# Minibinder mutations against an HPr family phosphocarrier protein

The target is an HPr family phosphocarrier protein from Desulfobacterales.

Target sequence: MRSPDMYSANVVVSNKLGLHARPAAQIAKRAERARAGVWLISGNEEADAKSVISILMLACQRGTVVTIRAEHRMDIEVLNNIKALIENDSL

Starting binder: SKSEKKAIEFLDKLLIMVFGSEDSYDELKEKGKKISPELKKKVKEIFDFIKKNKIKLTKDEIEIIKLLYKVFKDHPEVGKIIKDFLEEQ

Predicted starting complex, target first:
Amino acid sequence: MRSPDMYSANVVVSNKLGLHARPAAQIAKRAERARAGVWLISGNEEADAKSVISILMLACQRGTVVTIRAEHRMDIEVLNNIKALIENDSL
Amino acid sequence: SKSEKKAIEFLDKLLIMVFGSEDSYDELKEKGKKISPELKKKVKEIFDFIKKNKIKLTKDEIEIIKLLYKVFKDHPEVGKIIKDFLEEQ
């Protein structure tokens, strides 16, 4: 059994160009698999991880800390996949 | 509005299709002139819907549509659809 904090993870944006169109779309593609809501939080801003446009409006640059929050434990795998996308400088 | 939210949802799905994997993005970038009839239809439907419903897009949303244009600018029909839309904004 996991606490509510297990539904969130912090990650540092590693992509040199930040969360621009390509990583944002890849995040949204993974988030489509989620059964419930998945969110990206940066400072006071929140984005629906299923929306490329919302993610782009966060304007996360390299080095920004992003919190990933899944509303339901069934989506922990999706959360981890998104974390890996944001951590990796392959985009 | 409900129409505005639907238009944004359509744009989100198109953006995922275009940018959502290395294979799809690289294929479209390389083959921008030769896209599937289904993708062409979706692009036309999205922009026709926005125009018909007189939806006002934000400056940020317009910049995102410019990213789509860069992918499709060499496709004769789809590039023109997006370019004409952007010029009307």
């Amino acid at each position: 059994m996991r606490s509510p904090d297990m539904y969130s993870a912090n990650v540092v944006v590693s992509n040199k160009l930040g969360l621009h169109a390509r990583p944002a779309a890849q995040i949204a593609k993974r988030a489509e698999r989620a059964r419930a809501g998945v969110w990206l939080i940066s400072g006071n801003e929140e984005a629906d991880a299923k929306s490329v446009i919302s993610i782009l409006m966060l304007a996360c640059q390299r080095g920004t800390v992003v919190t990933i929050r899944a509303e339901h434990r069934m989506d922990i795998e999706v959360l981890n996949n998104i974390k890996a996308l944001i951590e990796n400088d392959s985009l | 509005s409900k129409s505005e939210k639907k238009a944004i949802e359509f744009l989100d799905k198109l953006l995922i299709m275009v940018f959502g994997s290395e294979d799809s993005y690289d294929e479209l970038k390389e083959k921008g002139k030769k896209i599937s009839p289904e993708l062409k239809k979706k692009v036309k439907e999205i922009f026709d819907f926005i125009k018909k419903n007189k939806i006002k897009l934000t400056k940020d949303e317009i910049e995102i549509i410019k990213l789509l244009y860069k992918v499709f600018k060499d496709h004769p029909e789809v590039g023109k659809i997006i370019k004409d839309f952007l010029e009307e904004q």

All structures and effects described here are model predictions, and none has been checked by experiment.

## D23→E + D60→N + H75→D

Binder D60, in helix 4, only grazed target M57, while loop residues D23 and H75 had no lasting target contact. This mutant was predicted to bind more tightly than the starting design and became the reference. N60 packed against M57, and the other two positions stayed off the interface. A neutral amide may sit more comfortably beside methionine than a carboxylate does, although the gain cannot be assigned to any one mutation.

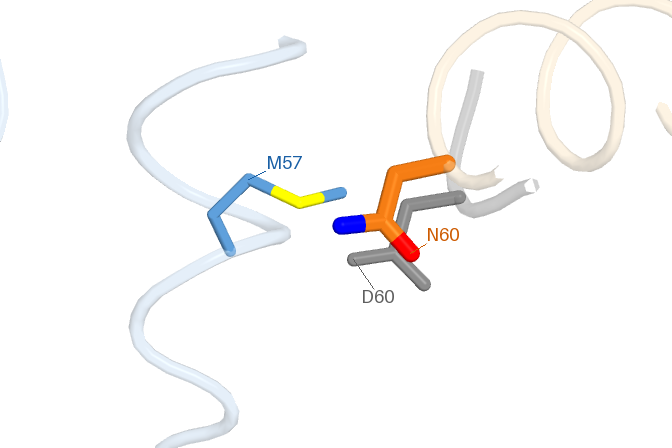
D60→N beside target M57, with the old side chain in gray, the new one in orange and target residues in blue. Dashes in these pictures mark polar contacts in a single prediction; the discussion ignores those that don't recur across predictions.

## D12→M + Y25→D + N60→F

D12, in binder helix 1, hydrogen-bonded to target S51 and to the backbone of V52 and I53. Binder Y25 brushed target R22, and N60 lay against M57. Together, the mutations were expected to reduce affinity sharply, and no reliable complex emerged. Methionine cannot reproduce a carboxylate's hydrogen bonds, which is one plausible cause.

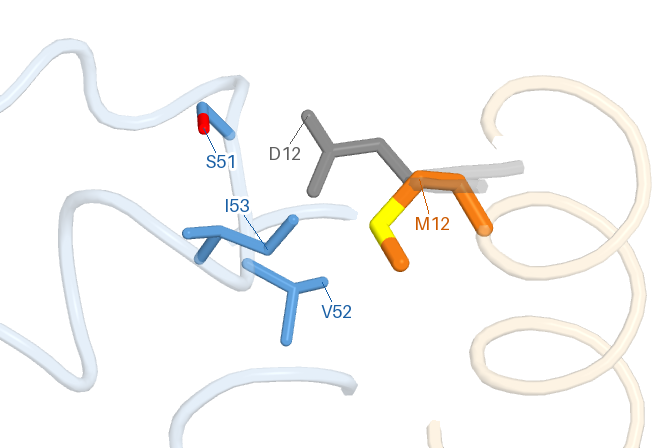
D12→M near target S51, V52 and I53.

## L11→D + I16→V + F19→Y

All three sat in binder helix 1. L11 touched target I53, I16 rested on A28, K29, E32 and V52, and F19 met A21. Predicted binding was far weaker, with the binder's placement uncertain. Putting a charge against I53 was probably costly, though the shorter valine or the added hydroxyl could also have mattered.

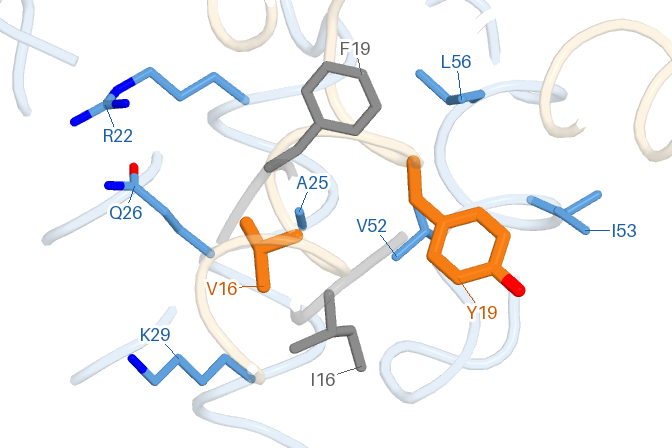
I16→V and F19→Y with target R22, A25, K29 and V52.

## D12→E + E22→Y

Binder D12 hydrogen-bonded to the target's S51–I53 stretch, and binder loop residue E22 lightly touched target R22. The pair was expected to lower affinity greatly and gave no trustworthy pose. Glutamate retained the carboxylate, so the cause may have been its extra length or the loss of an acid near R22.

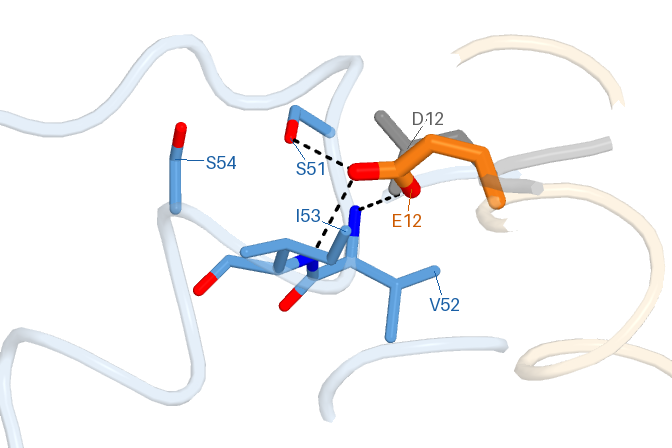
D12→E beside target S51, V52, I53 and S54.

## I16→R + E22→Q

Binder I16 covered target A28, K29, E32 and V52, while binder E22 skimmed target R22. This mutant was predicted to bind much more weakly, and its position on the target was unresolved. Arginine's broad head may have fitted poorly, or neutralizing E22 may have removed a useful attraction.

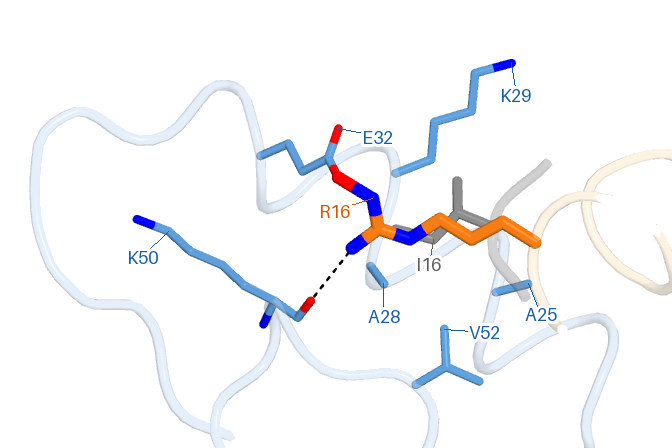
I16→R among target A28, K29, E32 and V52.

## S21→F + L28→A

Binder S21, in the loop after helix 1, hydrogen-bonded through its backbone to target R22. Binder L28, in helix 2, made no steady target contact. A large drop in affinity was predicted, without a dependable complex. Phenylalanine might have distorted the loop, and shortening L28 might have loosened the binder's own packing.

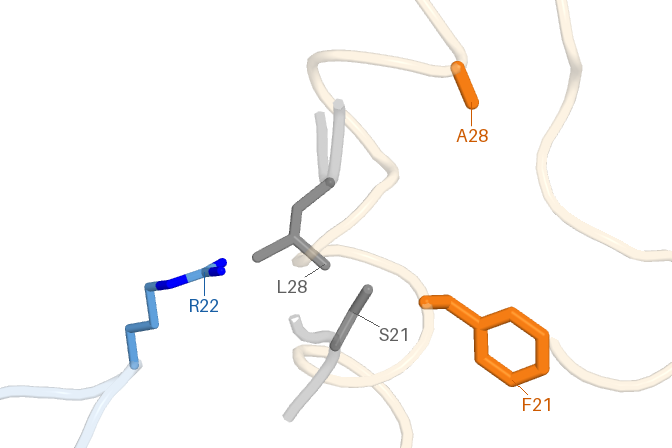
S21→F and L28→A, shown with target R22.

## S21→V + E45→K

Here the backbone link from binder S21 to target R22 was the only contact involved, as E45 in binder helix 3 had none. Binding was predicted to be far weaker, and the model could not place the binder with confidence. Valine, like phenylalanine, lacks serine's hydroxyl and takes more room, so the loop may need a small polar residue to keep its shape.

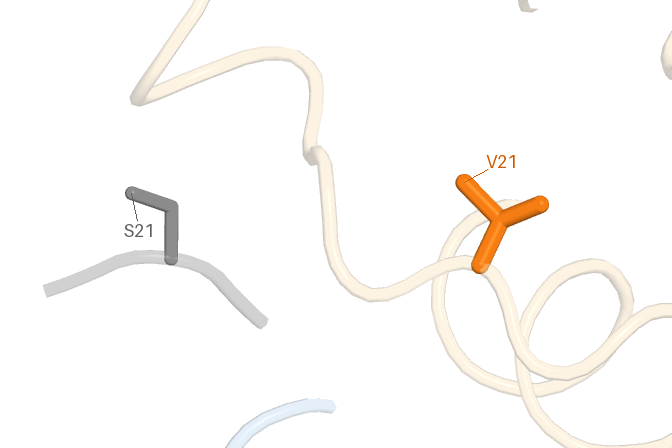
Close-up of the binder's S21→V mutation.

## D12→L + E22→M + N60→D

In the reference, binder D12 bonded to target S51–I53, E22 grazed R22, and N60 packed against M57. The combination was expected to reduce affinity severely, leaving no credible pose. Leucine offers no side-chain hydrogen bonds, and the mutant also removed the acid near R22 and restored a charge beside M57. Any of these could have contributed.

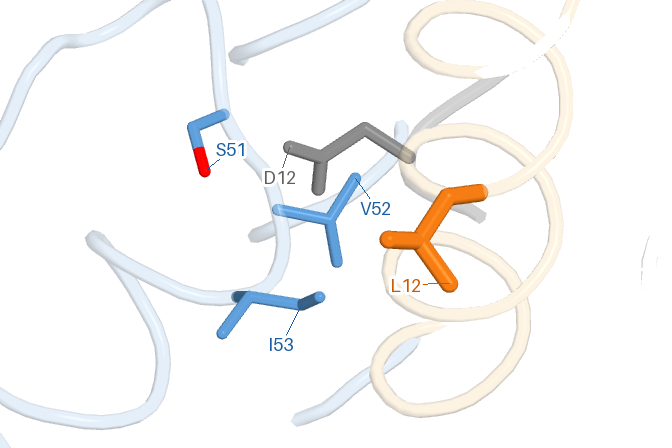
D12→L next to target S51, V52 and I53.

## F19→L + I64→M

Binder F19 contacted target A21, and I64, in binder helix 4, leaned on target I53 and L56. The mutant was predicted to bind far more weakly, with no well-defined complex. Both replacements were hydrophobic, which suggests that shape mattered too: leucine lacks the flat ring, and methionine is more flexible than isoleucine.

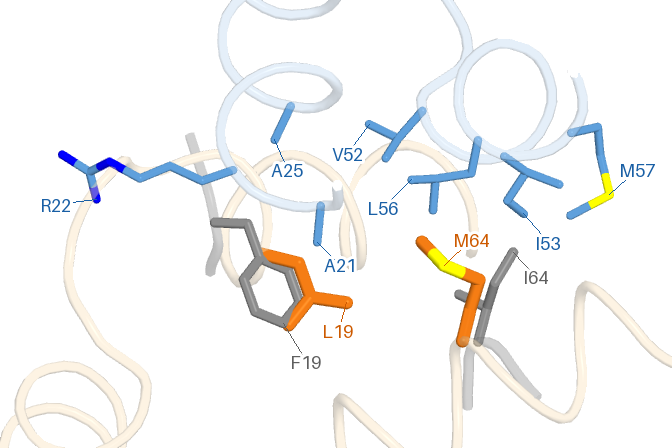
F19→L and I64→M with target A21, I53, L56 and M57.

## D12→E + F72→L

Binder D12 held target S51 and the V52–I53 backbone, whereas F72 in binder helix 4 had no persistent target contact. These mutations were expected to enhance affinity, and the mutant became the reference. E12 preserved the hydrogen bonds and added packing against V52, while L72 stayed off the interface. The longer acid may have fitted better, though L72 could have helped indirectly. The result also pointed to E22→Y as the likelier problem in D12→E + E22→Y.

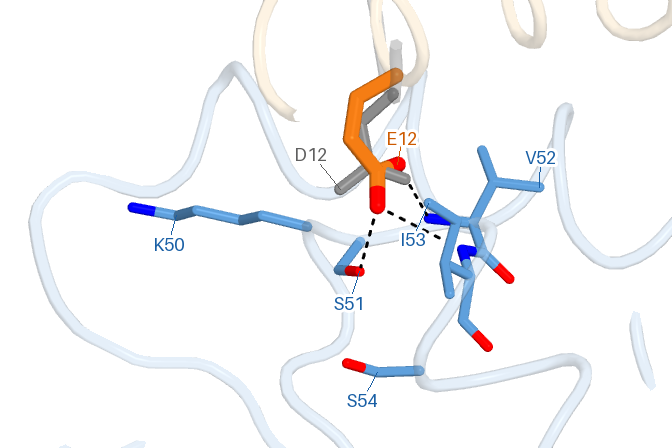
D12→E alongside target K50 through S54.

## I16→K + F19→L

Binder I16 now touched target A28, K29 and V52, and F19 still rested on A21. Predicted affinity fell steeply, and the binding pose was uncertain. F19→L had now appeared in two much weaker mutants, making the missing ring a suspect, but this pair could not separate its effect from the lysine's.

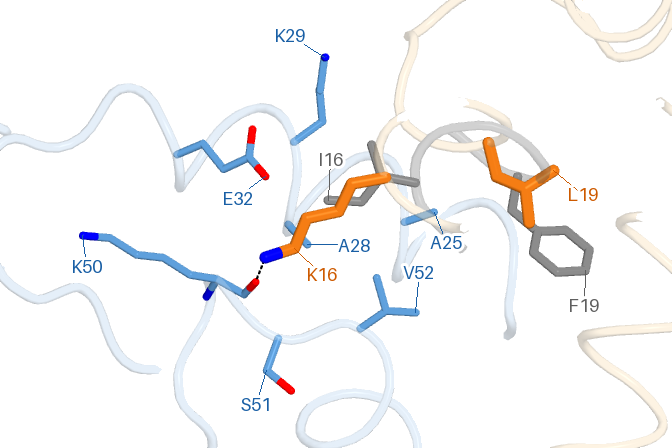
I16→K and F19→L with target A28, K29, E32 and V52.

## F19→L + E22→Y + I55→K

Binder F19 met target A21, the backbone of binder E22 now hydrogen-bonded to target R22, and binder loop residue I55 had no stable contact. Much weaker binding was predicted, and no convincing complex formed. Changing positions 19 and 22 together may have unsettled the end of helix 1 and its adjoining loop.

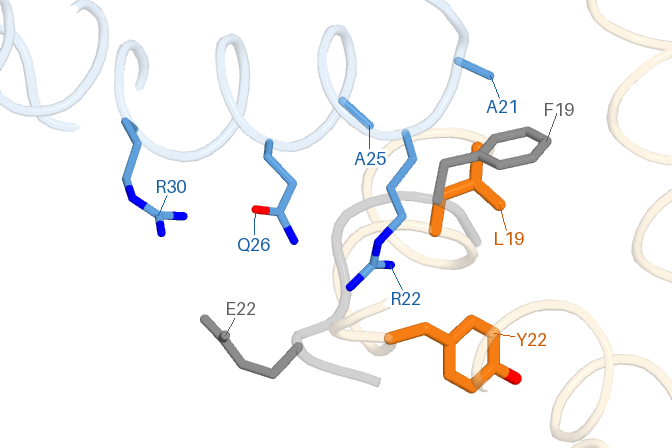
F19→L and E22→Y near target A21, R22, A25 and Q26.

## E22→Y + D48→K

Binder E22 contributed its backbone hydrogen bond to target R22, and D48 in binder helix 3 lacked a regular target partner. This mutant was predicted to bind more weakly. Y22 only brushed R22, the backbone bonds from both positions 21 and 22 disappeared, and K48 made no steady contact. A side-chain change can evidently cost backbone interactions, perhaps here by shifting the loop.

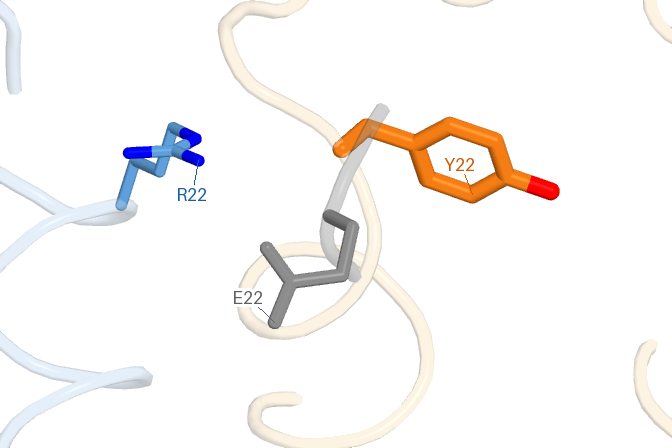
Binder E22→Y beside target R22.

## E12→D + I16→K

Binder E12 engaged target S51–I53, and I16 packed against A28, K29 and V52. Predicted affinity was essentially unchanged, so the reference stayed. D12 kept the glutamate's contacts. K16 retained the isoleucine's packing partners, formed a salt bridge with target E32 and hydrogen-bonded to the backbone of K50. A gain from lysine may have been offset by the shorter acid, although the contacts did not reveal such a cost.

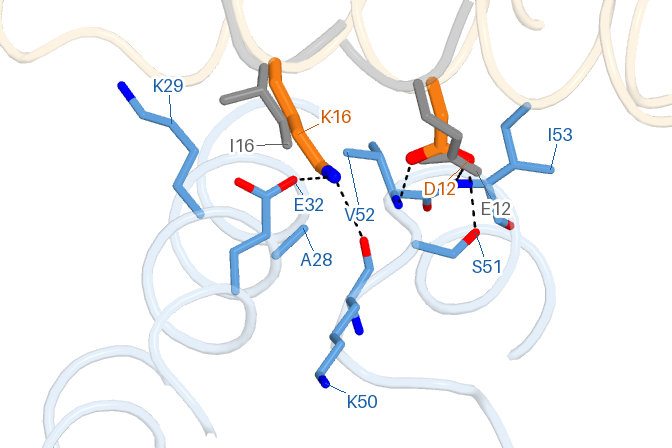
E12→D and I16→K with target E32, K50, S51, V52 and I53.

## E12→W + L15→W + I16→L

Binder E12 bonded to target S51–I53, L15 lay on V52 and I53, and I16 touched A28, K29 and V52. The mutations were expected to cut affinity drastically, and no reliable pose was found. Two tryptophans probably crowded this face of helix 1 while also removing its carboxylate.

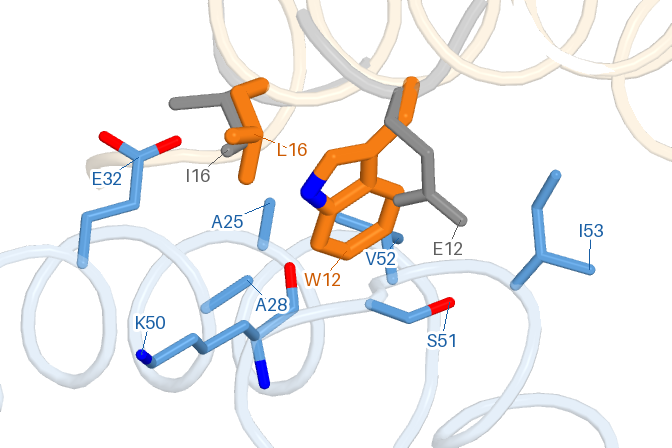
E12→W and I16→L near target A28, E32 and K50 through I53.

## L15→A + F19→H

Binder L15 covered target V52 and I53, and F19 contacted A21. The mutant was predicted to bind much more weakly, with its docking left in doubt. Alanine would cover less hydrophobic surface, and histidine is smaller and more polar than phenylalanine, so both may have eroded the packing.

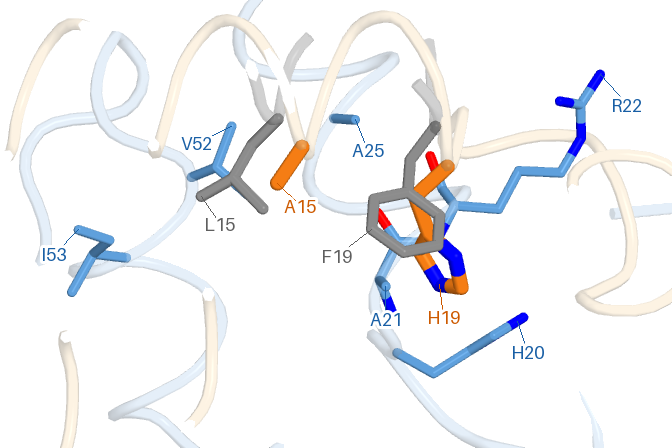
L15→A and F19→H with target A21, R22, V52 and I53.

## E22→Q + S24→P

Both binder loop residues sat by target R22, with E22 bonding through its backbone and S24 touching lightly. A major loss of affinity was predicted, and the complex was poorly defined. Glutamine removed a negative charge near the arginine, while proline may have forced the loop into another shape.

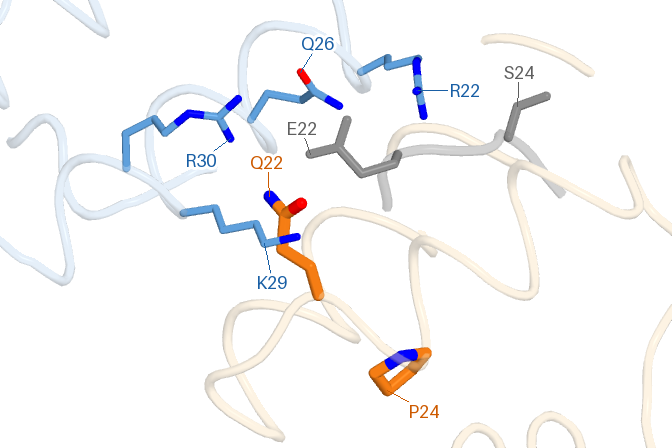
E22→Q and S24→P near target R22, Q26, K29 and R30.

## I16→K + K33→E

Binder I16 rested on target A28, K29 and V52, and binder loop residue K33 had no consistent target contact. The mutant was predicted to bind more tightly and became the reference. K16 again kept that packing, paired with target E32 and bonded to the K50 backbone, while E33 stayed off the interface. Lysine seems suited to this site because its hydrocarbon stem can pack while its amine reaches polar partners. E33 may also have contributed, but the result made F19→L the likelier cause of the loss in I16→K + F19→L.

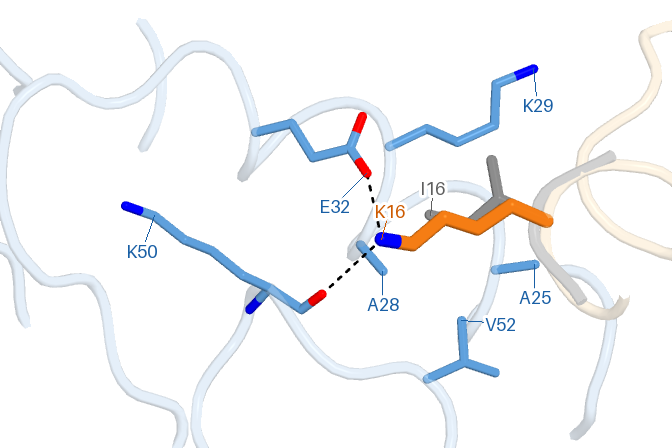
I16→K among target A28, K29, E32, K50 and V52.

## I8→T + F19→Y

Binder I8, in helix 1, just reached target I53. F19 now packed against target A21 and R22 and hydrogen-bonded to R22 through its backbone. The pair was expected to reduce affinity substantially. T8 still grazed I53 and Y19 kept its packing, but the backbone bond was lost, as was binder L11's contact with I53. Either mutation may have nudged helix 1 out of position.

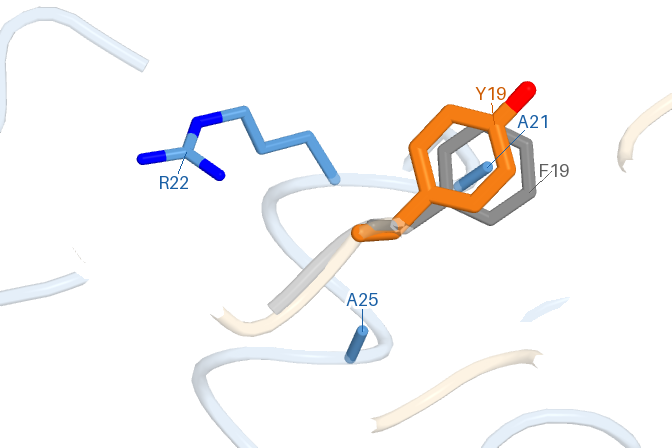
F19→Y beside target A21, R22 and A25.

## The best design

The best design was the I16→K + K33→E mutant, which was predicted to bind far more tightly than the start and had a confidently modelled interface. In all, it carried D12→E + I16→K + D23→E + K33→E + D60→N + F72→L + H75→D.

Final binder: SKSEKKAIEFLEKLLKMVFGSEESYDELKEKGEKISPELKKKVKEIFDFIKKNKIKLTKNEIEIIKLLYKVLKDDPEVGKIIKDFLEEQ

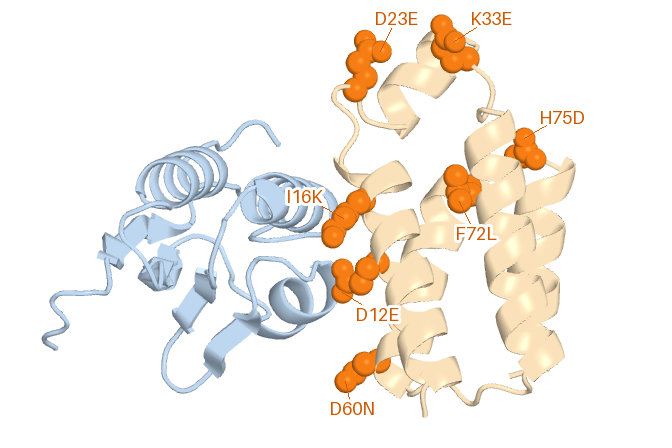
The final complex, with the target in pale blue, the binder in pale orange and side chains that differ from the start as orange spheres.

## What this target wants from a binder

Binder helix 1 carried most of the interface. The predictions favored an acid at position 12, glutamate in the best design, to hydrogen-bond with target S51 and the V52–I53 backbone. At position 16 they favored lysine, which packed while reaching target E32 and the K50 backbone.

They also favored keeping binder L11, L15 and I64 against the hydrophobic patch of target V52, I53 and L56, with neutral N60 beside M57. Binder F19 and the loop containing S21, E22 and S24 held target R22, largely through backbone hydrogen bonds, while binder G20 bonded to target K29.

The changes to avoid were hydrophobic residues at binder positions 12 or 21, arginine at 16, a charge at 11, a much larger or smaller residue at 15, and replacements for F19 or E22. Every mutant containing one was predicted to bind more weakly, though each carried other mutations too, so these preferences remain inferences.